# Side-Chain Edits in a Nanobody Designed Against a DUF1905 Protein

The target was a DUF1905 domain-containing protein from Nocardioides.

Target sequence: MESAAAGGEPDGGGTWEFEAEPWPYETGSWVFVTLPEDVDEEVRLLSGPRRGFGSVRVEVSCGSSTWSTSVFPSADGFVLPLKAAVRRAELLEVGSPARFTLRLL

Starting nanobody, numbered sequentially along the chain: QVQLVESGGGLVQAGGSLRLSCAASGRTEDVFIIGWFRQAPGKERESVAAILLVFGTPHYADSVKGRFTISRDNSKNTVYLQMNSLKPEDTAVYYCAADVGGRYPDEDDYDYWGQGTQVTVSS

The two are predicted to dock like this:
């Protein structure tokens, strides 16, 4: 009767799972996901000192890909850039939600 | 692939100004950050300034803030470093570098580097 905590409690170690929909920045080759509000708030609270451009270093997993990158502040919260190589490998497409695991570094 | 070519270096008197250019060519649509670095004789290479190309957001080392300005010209794929109030301590070879990974703007995260341009500030 125990075990599965509803609501996906954070482990307190700065790791989150979430779904997000990739969106394009203008007509360039860069595509982003915006962190959901709850993840964004926790990243702001738990991250250490900000790096260049106000960024926070993270490790991200999606499907079979795991890579290091940063999330960057924007008007709508932190955004996670999705480079072309990852989008090709994981078949990530604008407008199609995907599942990510994000870990603070 | 991305190729970077710096220009605009030279000899200038202390208190003077120079404008460096970094011209990017190749698959420039994948470039996320352009950064300027410098290396003085006998010293380690250090970050000077960087610009997040997609948003135009600049970042500066404390030693140059208020004196240097980084900017971009998207129509020419060129990034500029305007250097004002130059000091002898600014003497160095200046390099531009490009990050296509969207990682973090440390020296180890940049994928492509220019050959460098010499800036010499005489007292």
């Amino acid at each position: 009767m125990e075990s599965a905590a509803a609501g996906g409690e954070p482990d307190g170690g700065g790791t989150w799972e979430f779904e997000a929909e990739p969106w394009p920045y203008e007509t360039g080759s860069w595509v982003f996901v915006t962190l959901p509000e709850d993840v964004d708030e926790e990243v702001r609270l738990l991250s250490g000192p900000r790096r260049g451009f106000g960024s926070v270093r993270v490790e991200v997993s999606c499907g079979s890909s795991t890579w290091s990158t940063s999330v960057f502040p924007s008007a709508d919260g932190f955004v996670l850039p999705l480079k072309a190589a990852v989008r090709r490998a994981e078949l990530l497409e604008v407008g199609s939600p995907a599942r990510f695991t994000l870990r603070l570094l | 692939q991305v190729q970077l070519v710096e220009s605009g270096g030279g000899l200038v008197q202390a208190g003077g100004s120079l404008r460096l250019s970094c011209a990017a060519s190749g698959r420039t649509e994948d470039v996320f950050i352009i950064g300027w670095f410098r290396q003085a004789p006998g010293k380690e290479r250090e970050s000077v300034a960087a610009i997040l190309l997609v948003f135009g957001t600049p970042h500066y080392a404390d030693s140059v803030k208020g004196r240097f300005t980084i900017s971009r010209d998207n129509s020419k794929n060129t990034v500029y470093l305007q250097m004002n109030s130059l000091k002898p301590e600014d003497t160095a070879v200046y390099y531009c570098a490009a990050d296509v990974g969207g990682r973090y703007p440390d020296e180890d995260d940049y994928d492509y580097w220019g050959q460098g341009t010499q800036v010499t500030v005489s007292s």

All structures and binding effects were model predictions, and experiments might show otherwise.

## 1. F55H

The CDR2 edit F55H left computed binding about level and was not kept. Phe55 had rested against target Tyr25 and Val79, whereas histidine reached only Tyr25. Binder Glu107 meanwhile gained salt bridges to target Arg51 and Arg57, so the Val79 contact was either dispensable or compensated.

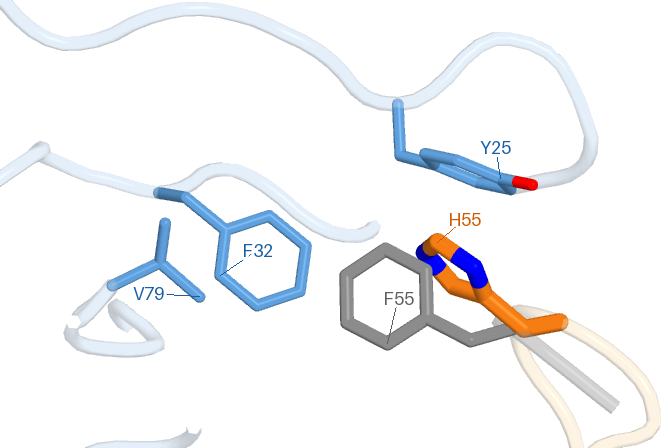
F55H beside target Tyr25, Phe32 and Val79, with the old side chain gray, the new one orange and target residues blue. Only one of the repeated predictions is pictured each time, with dashes for its possible hydrogen bonds; a bond that most other predictions lack is treated as absent in the text.

## 2. I33L+Y104R

I33L+Y104R underperformed the parent sequence in silico and was dropped. Ile33 in CDR1 had contacted target Phe53, and Tyr104 in CDR3 had lain against target Arg57. The candidate could not be placed reliably. Repulsion between the arginines was plausible, but the edits were not separated.

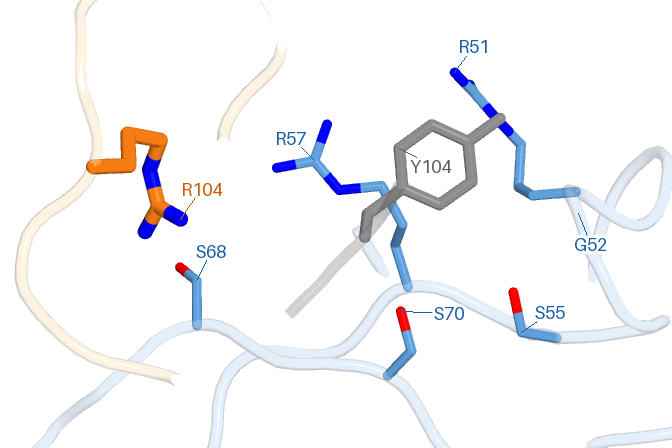
Y104R laid onto the parent pose, near target Arg51, Ser55 and Arg57.

## 3. I33N+A50I+R103N

This candidate scored about the same as the parent sequence, which was retained. Binder positions 33 and 50 both lost steady contact with target Phe53, and Phe55 left target Val79. In CDR3, Asn103 met target Thr69 and removed a positive charge from beside target Lys83, which may have offset those losses.

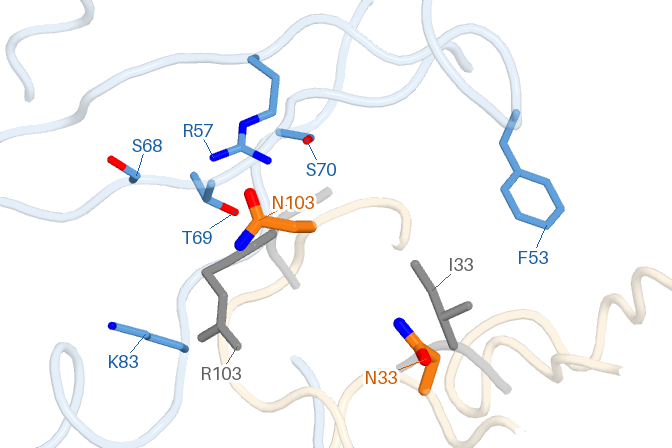
R103N and I33N with target Phe53, Thr69 and Lys83.

## 4. F32Y+L52Y+Y104P

Computed binding went down sharply with F32Y+L52Y+Y104P, which was discarded. Binder Phe32 in CDR1 had nestled among target Trp30, Phe32, Phe72 and Pro81, Leu52 in CDR2 against target Phe53 and Phe72, and Tyr104 against target Arg57. No dependable complex emerged. Added hydroxyls and bulk may have suited the nonpolar surface poorly, or proline may have distorted CDR3.

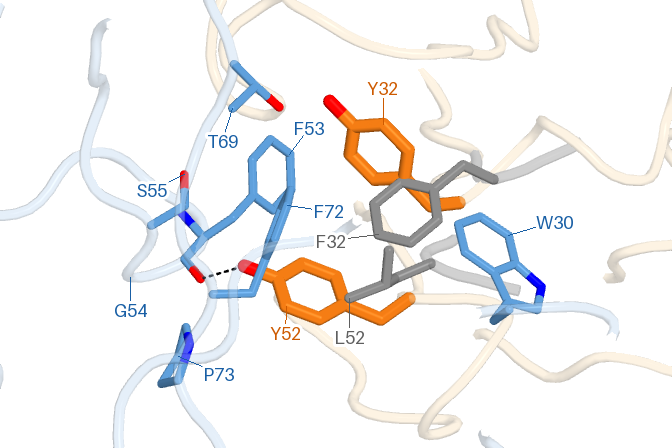
F32Y and L52Y with target Trp30, Phe53 and Phe72.

## 5. F32R+T57P+P58N

By the model, this candidate was far less likely to bind, and it was rejected. Arginine put a charge where binder Phe32 had met the aromatic cluster, while the CDR2 edits replaced Thr57, which lay against target Phe53, and Pro58, which grazed it. Burying a charge was probably costly, although the pose was too uncertain to show this.

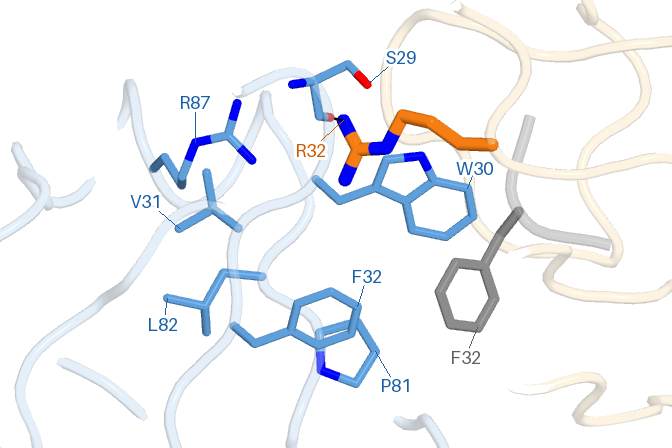
F32R with target Trp30, Phe32 and Pro81.

## 6. F55L+G102A

F55L+G102A outperformed the parent sequence in silico and replaced it. Leu55 kept target Tyr25 and exchanged Val79 for target Phe32. In CDR3, Ala102 preserved glycine's backbone hydrogen bond to target Thr69, added one to the backbone of target Ser70, and packed against target Trp30 and Pro81.

Elsewhere, binder Val54 lost its hydrogen bond to target Tyr25, and Arg103 no longer sat near target Lys83. The added methyl group may have seated CDR3 along the target strand, but neither edit was tested alone.

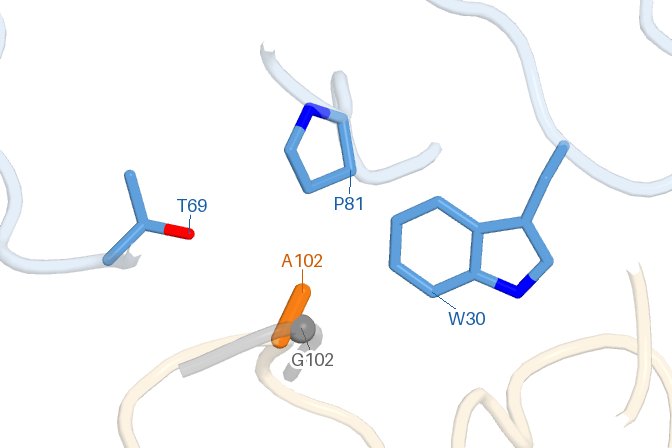
G102A with target Trp30, Thr69 and Pro81.

## 7. D30L+Y104E

D30L+Y104E was predicted to impair binding and was not adopted. CDR1 position 30 remained peripheral. Glu104 traded tyrosine's contact with target Arg57 for contact with Arg51 and a hydrogen bond to Ser55. The pose shifted, breaking backbone hydrogen bonds to target Trp30 and Thr69 and parting Leu55 from target Tyr25, losses that probably outweighed the new contacts.

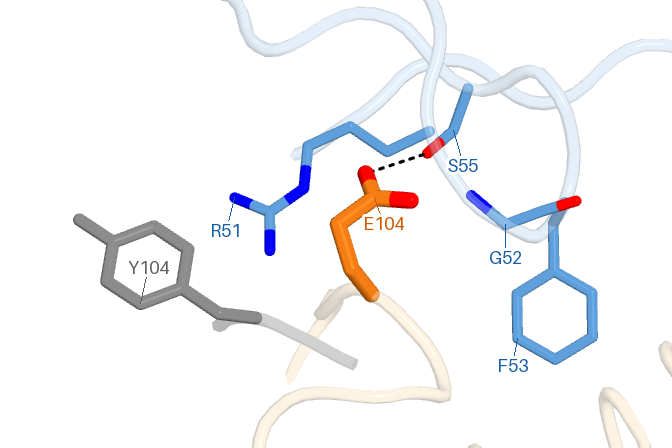
Y104E near target Arg51 and Ser55, with the old binder laid onto the new pose.

## 8. A50Y

The single edit A50Y scored far below the parent sequence and was discarded. Ala50 in CDR2 had sat against target Phe53, and with tyrosine the model found no convincing arrangement. Since isoleucine had been tolerated in candidate 3, the space apparently allowed some growth but not a large phenolic ring.

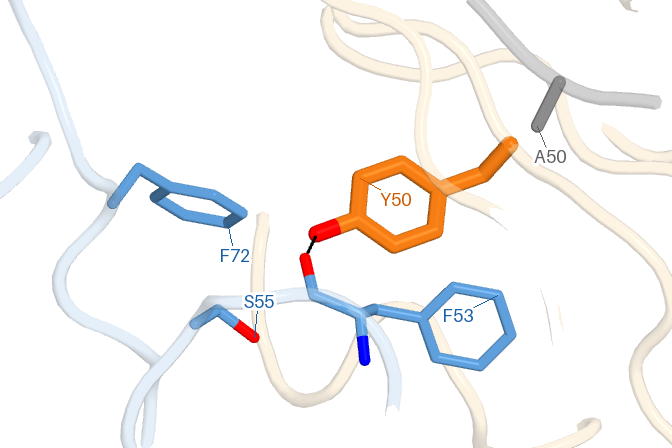
A50Y with target Phe53, Ser55 and Phe72.

## 9. E29P+F32L+L52Q

These edits made binding much less likely by the model, and none was kept. Glu29 in CDR1 had only brushed target Ser29 and Trp30, whereas binder Phe32 and Leu52 had covered the aromatic cluster. Losing a ring and making Leu52 polar could have weakened that packing, though no trustworthy pose was available to apportion the effect.

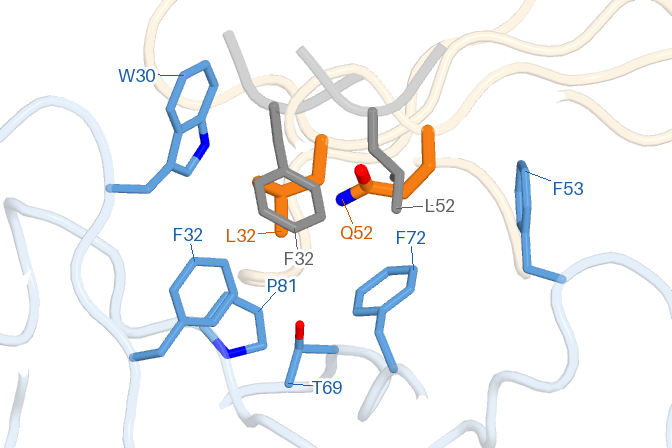
F32L and L52Q with target Trp30, Phe32, Phe53 and Phe72.

## 10. Y104G

With Y104G, computed binding went up greatly, and this candidate became the parent sequence. Glycine gave up tyrosine's packing against target Arg57 and only skimmed target Arg51, Ser70 and Phe72. However, binder Ile33 now reached target Phe72, and Asp109 formed a salt bridge with target Arg51. Removing the side chain, or freeing the backbone, apparently let other residues fit better.

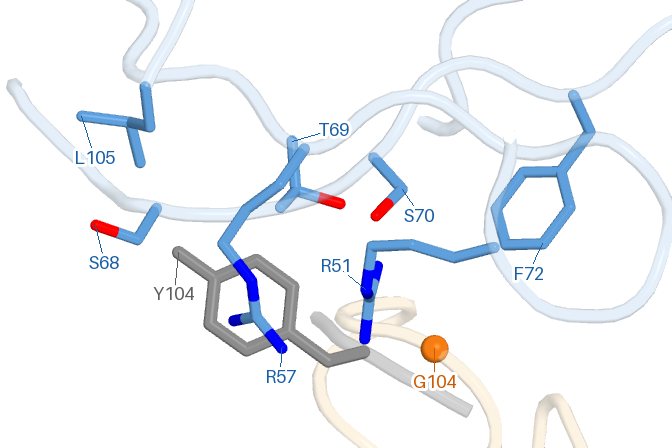
Y104G with target Arg51, Arg57, Ser70 and Phe72.

## 11. F32P

F32P was predicted to impair binding severely and was rejected. Proline retained contact with target Trp30 but lost target Phe32, Phe72 and Pro81, and a new contact between binder Ala102 and Phe72 did not compensate. This edit isolated the importance of position 32, whose phenyl ring probably spanned the cluster, although proline could also have altered the CDR1 backbone.

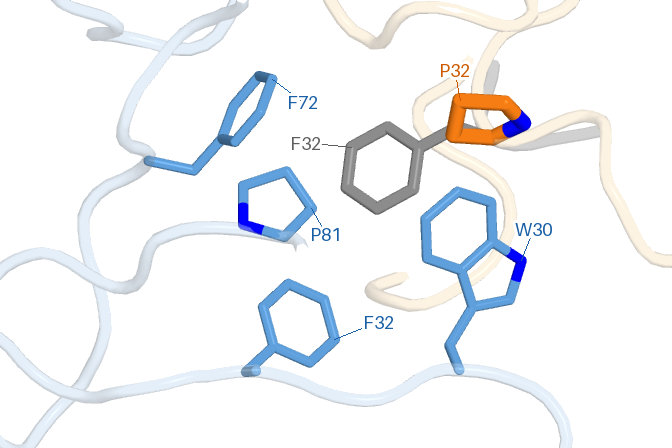
F32P with target Trp30, Phe32, Phe72 and Pro81.

## 12. I51R+L55F

Computed binding was essentially unchanged by I51R+L55F, so the parent sequence stood. Binder position 51 in CDR2 hardly reached target Phe53 with either side chain. The restored Phe55 contacted target Phe32 as well as Tyr25, while Asp109 lost its bridge to target Arg51. Position 55 again appeared permissive.

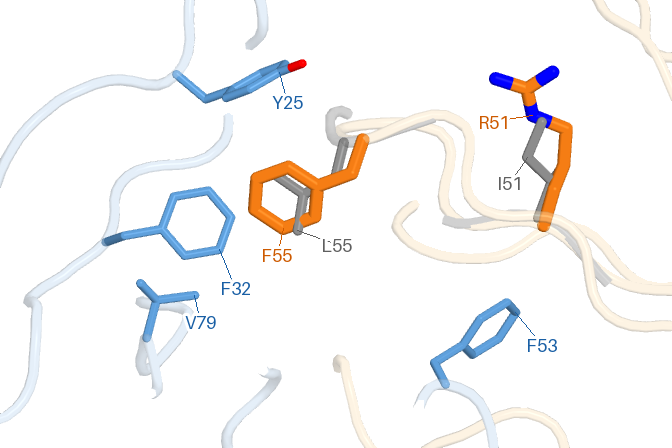
L55F and I51R with target Tyr25, Phe32 and Phe53.

## 13. G101P+R103K

G101P+R103K underperformed heavily in silico and was dropped. In CDR3, Gly101 and Arg103 had made backbone hydrogen bonds to target Thr69 and Ser70, respectively, and the candidate's placement was unresolved. Proline restricts the backbone and lacks an amide hydrogen, making it the likelier cause, but a contribution from lysine was not excluded.

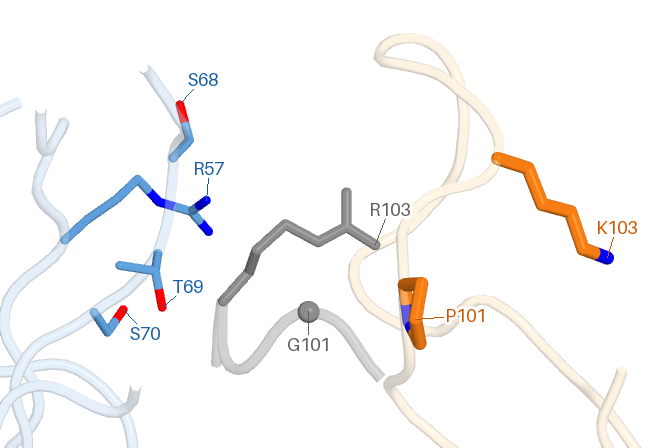
R103K and G101P laid onto the parent pose, beside target Thr69 and Ser70.

## 14. F32D+V54F+P105E

This candidate scored far below the parent sequence and was set aside. Asp32 exchanged the aromatic cluster for a salt bridge to target Lys83, and Glu105 in CDR3 exchanged proline's packing against target Gly52 and Phe53 for a bridge to target Arg51. Phe54 extended valine's contacts with target Tyr25 and Trp30 to target Phe32 and Phe72.

CDR3 also lost interactions with target Trp30 and Ser70, along with the Asp109 bridge. The new charge pairs seemingly could not replace the nonpolar packing.

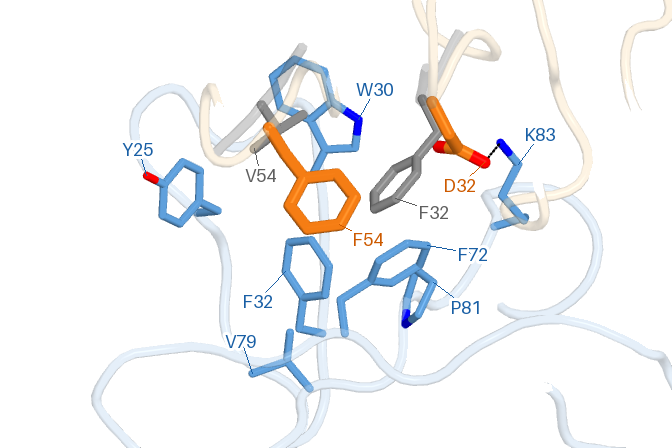
V54F and F32D with target Tyr25, Trp30, Phe72 and Lys83.

## 15. L52I+G104E

Computed binding went down steeply with L52I+G104E, which was not carried forward. Ile52 kept leucine's contacts with target Phe53 and Phe72, and Glu104 gained a hydrogen bond to target Ser55. However, binder Ile33 lost target Phe72, and Asp109 lost bridges to target Arg51 and Arg57. This reversal of the Y104G gains pointed to position 104 without isolating it.

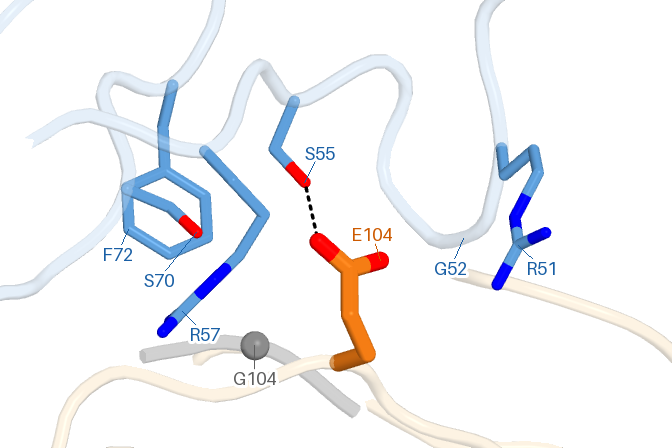
G104E with target Arg51, Ser55, Arg57 and Phe72.

## 16. V31I+V54A+H59P

V31I+V54A+H59P was predicted to improve binding, and all three edits were kept. Ile31 in CDR1 preserved the backbone hydrogen bond to target Trp30. In CDR2, Ala54 retained target Trp30 but lost Tyr25, and Pro59 merely grazed target Phe53, where histidine had packed against both Gly52 and Phe53. The contacts did not explain the improvement.

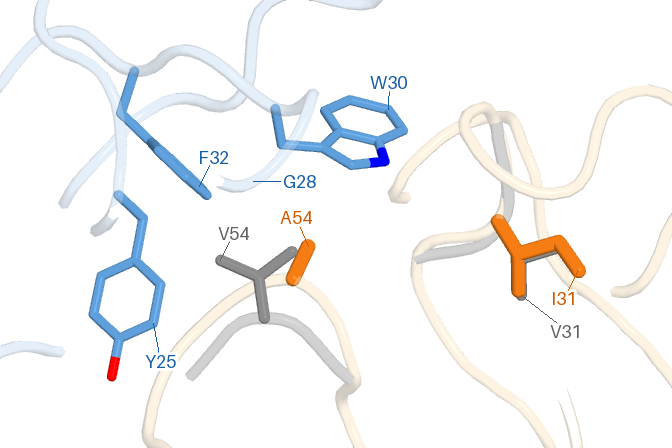
V54A and V31I with target Tyr25, Trp30 and Phe32.

## The resulting design

Candidate 16 was the best overall, carrying V31I+V54A+F55L+H59P+G102A+Y104G. It scored far above the starting nanobody, and its interface was predicted with confidence.

Final sequence: QVQLVESGGGLVQAGGSLRLSCAASGRTEDIFIIGWFRQAPGKERESVAAILLALGTPPYADSVKGRFTISRDNSKNTVYLQMNSLKPEDTAVYYCAADVGARGPDEDDYDYWGQGTQVTVSS

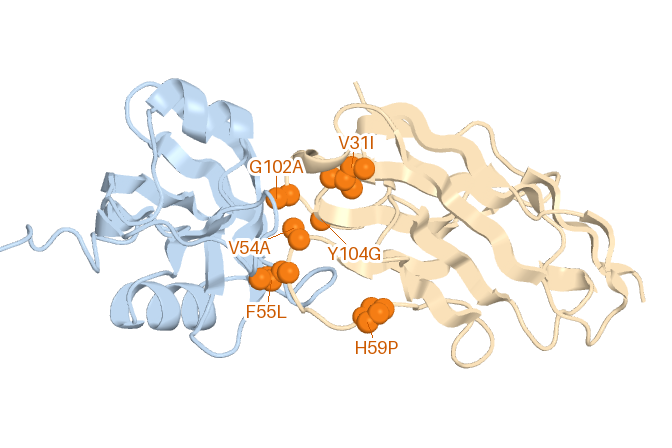
The final complex, with the target pale blue, the binder pale orange and side chains that differ from the start as orange spheres.

## What the predictions favored

The predictions favored nonpolar coverage of the target's aromatic residues. Binder Phe32 lay among target Trp30, Phe32, Phe72 and Pro81, and every candidate replacing it fared far worse, although only proline was tested alone. Binder Ile33 and Leu52 covered target Phe53 and Phe72, with Ala50, Tyr60 and Pro105 also against Phe53. Position 55 accepted leucine, phenylalanine or histidine.

In CDR3, the model preferred small residues: glycine at 101 and 104 and alanine at 102. The backbone of this stretch hydrogen-bonded to target Thr69 and Ser70, while the acidic Asp106 paired with target Arg51 and Arg57, and Asp109 with Arg57.

The predictions argued against replacing binder Phe32 or placing tyrosine at 50 or 104 and, less certainly, against proline at 101 or charge at 104. Extra salt bridges or hydrogen bonds brought no predicted benefit when the aromatic packing or the CDR3 backbone contacts were lost with them.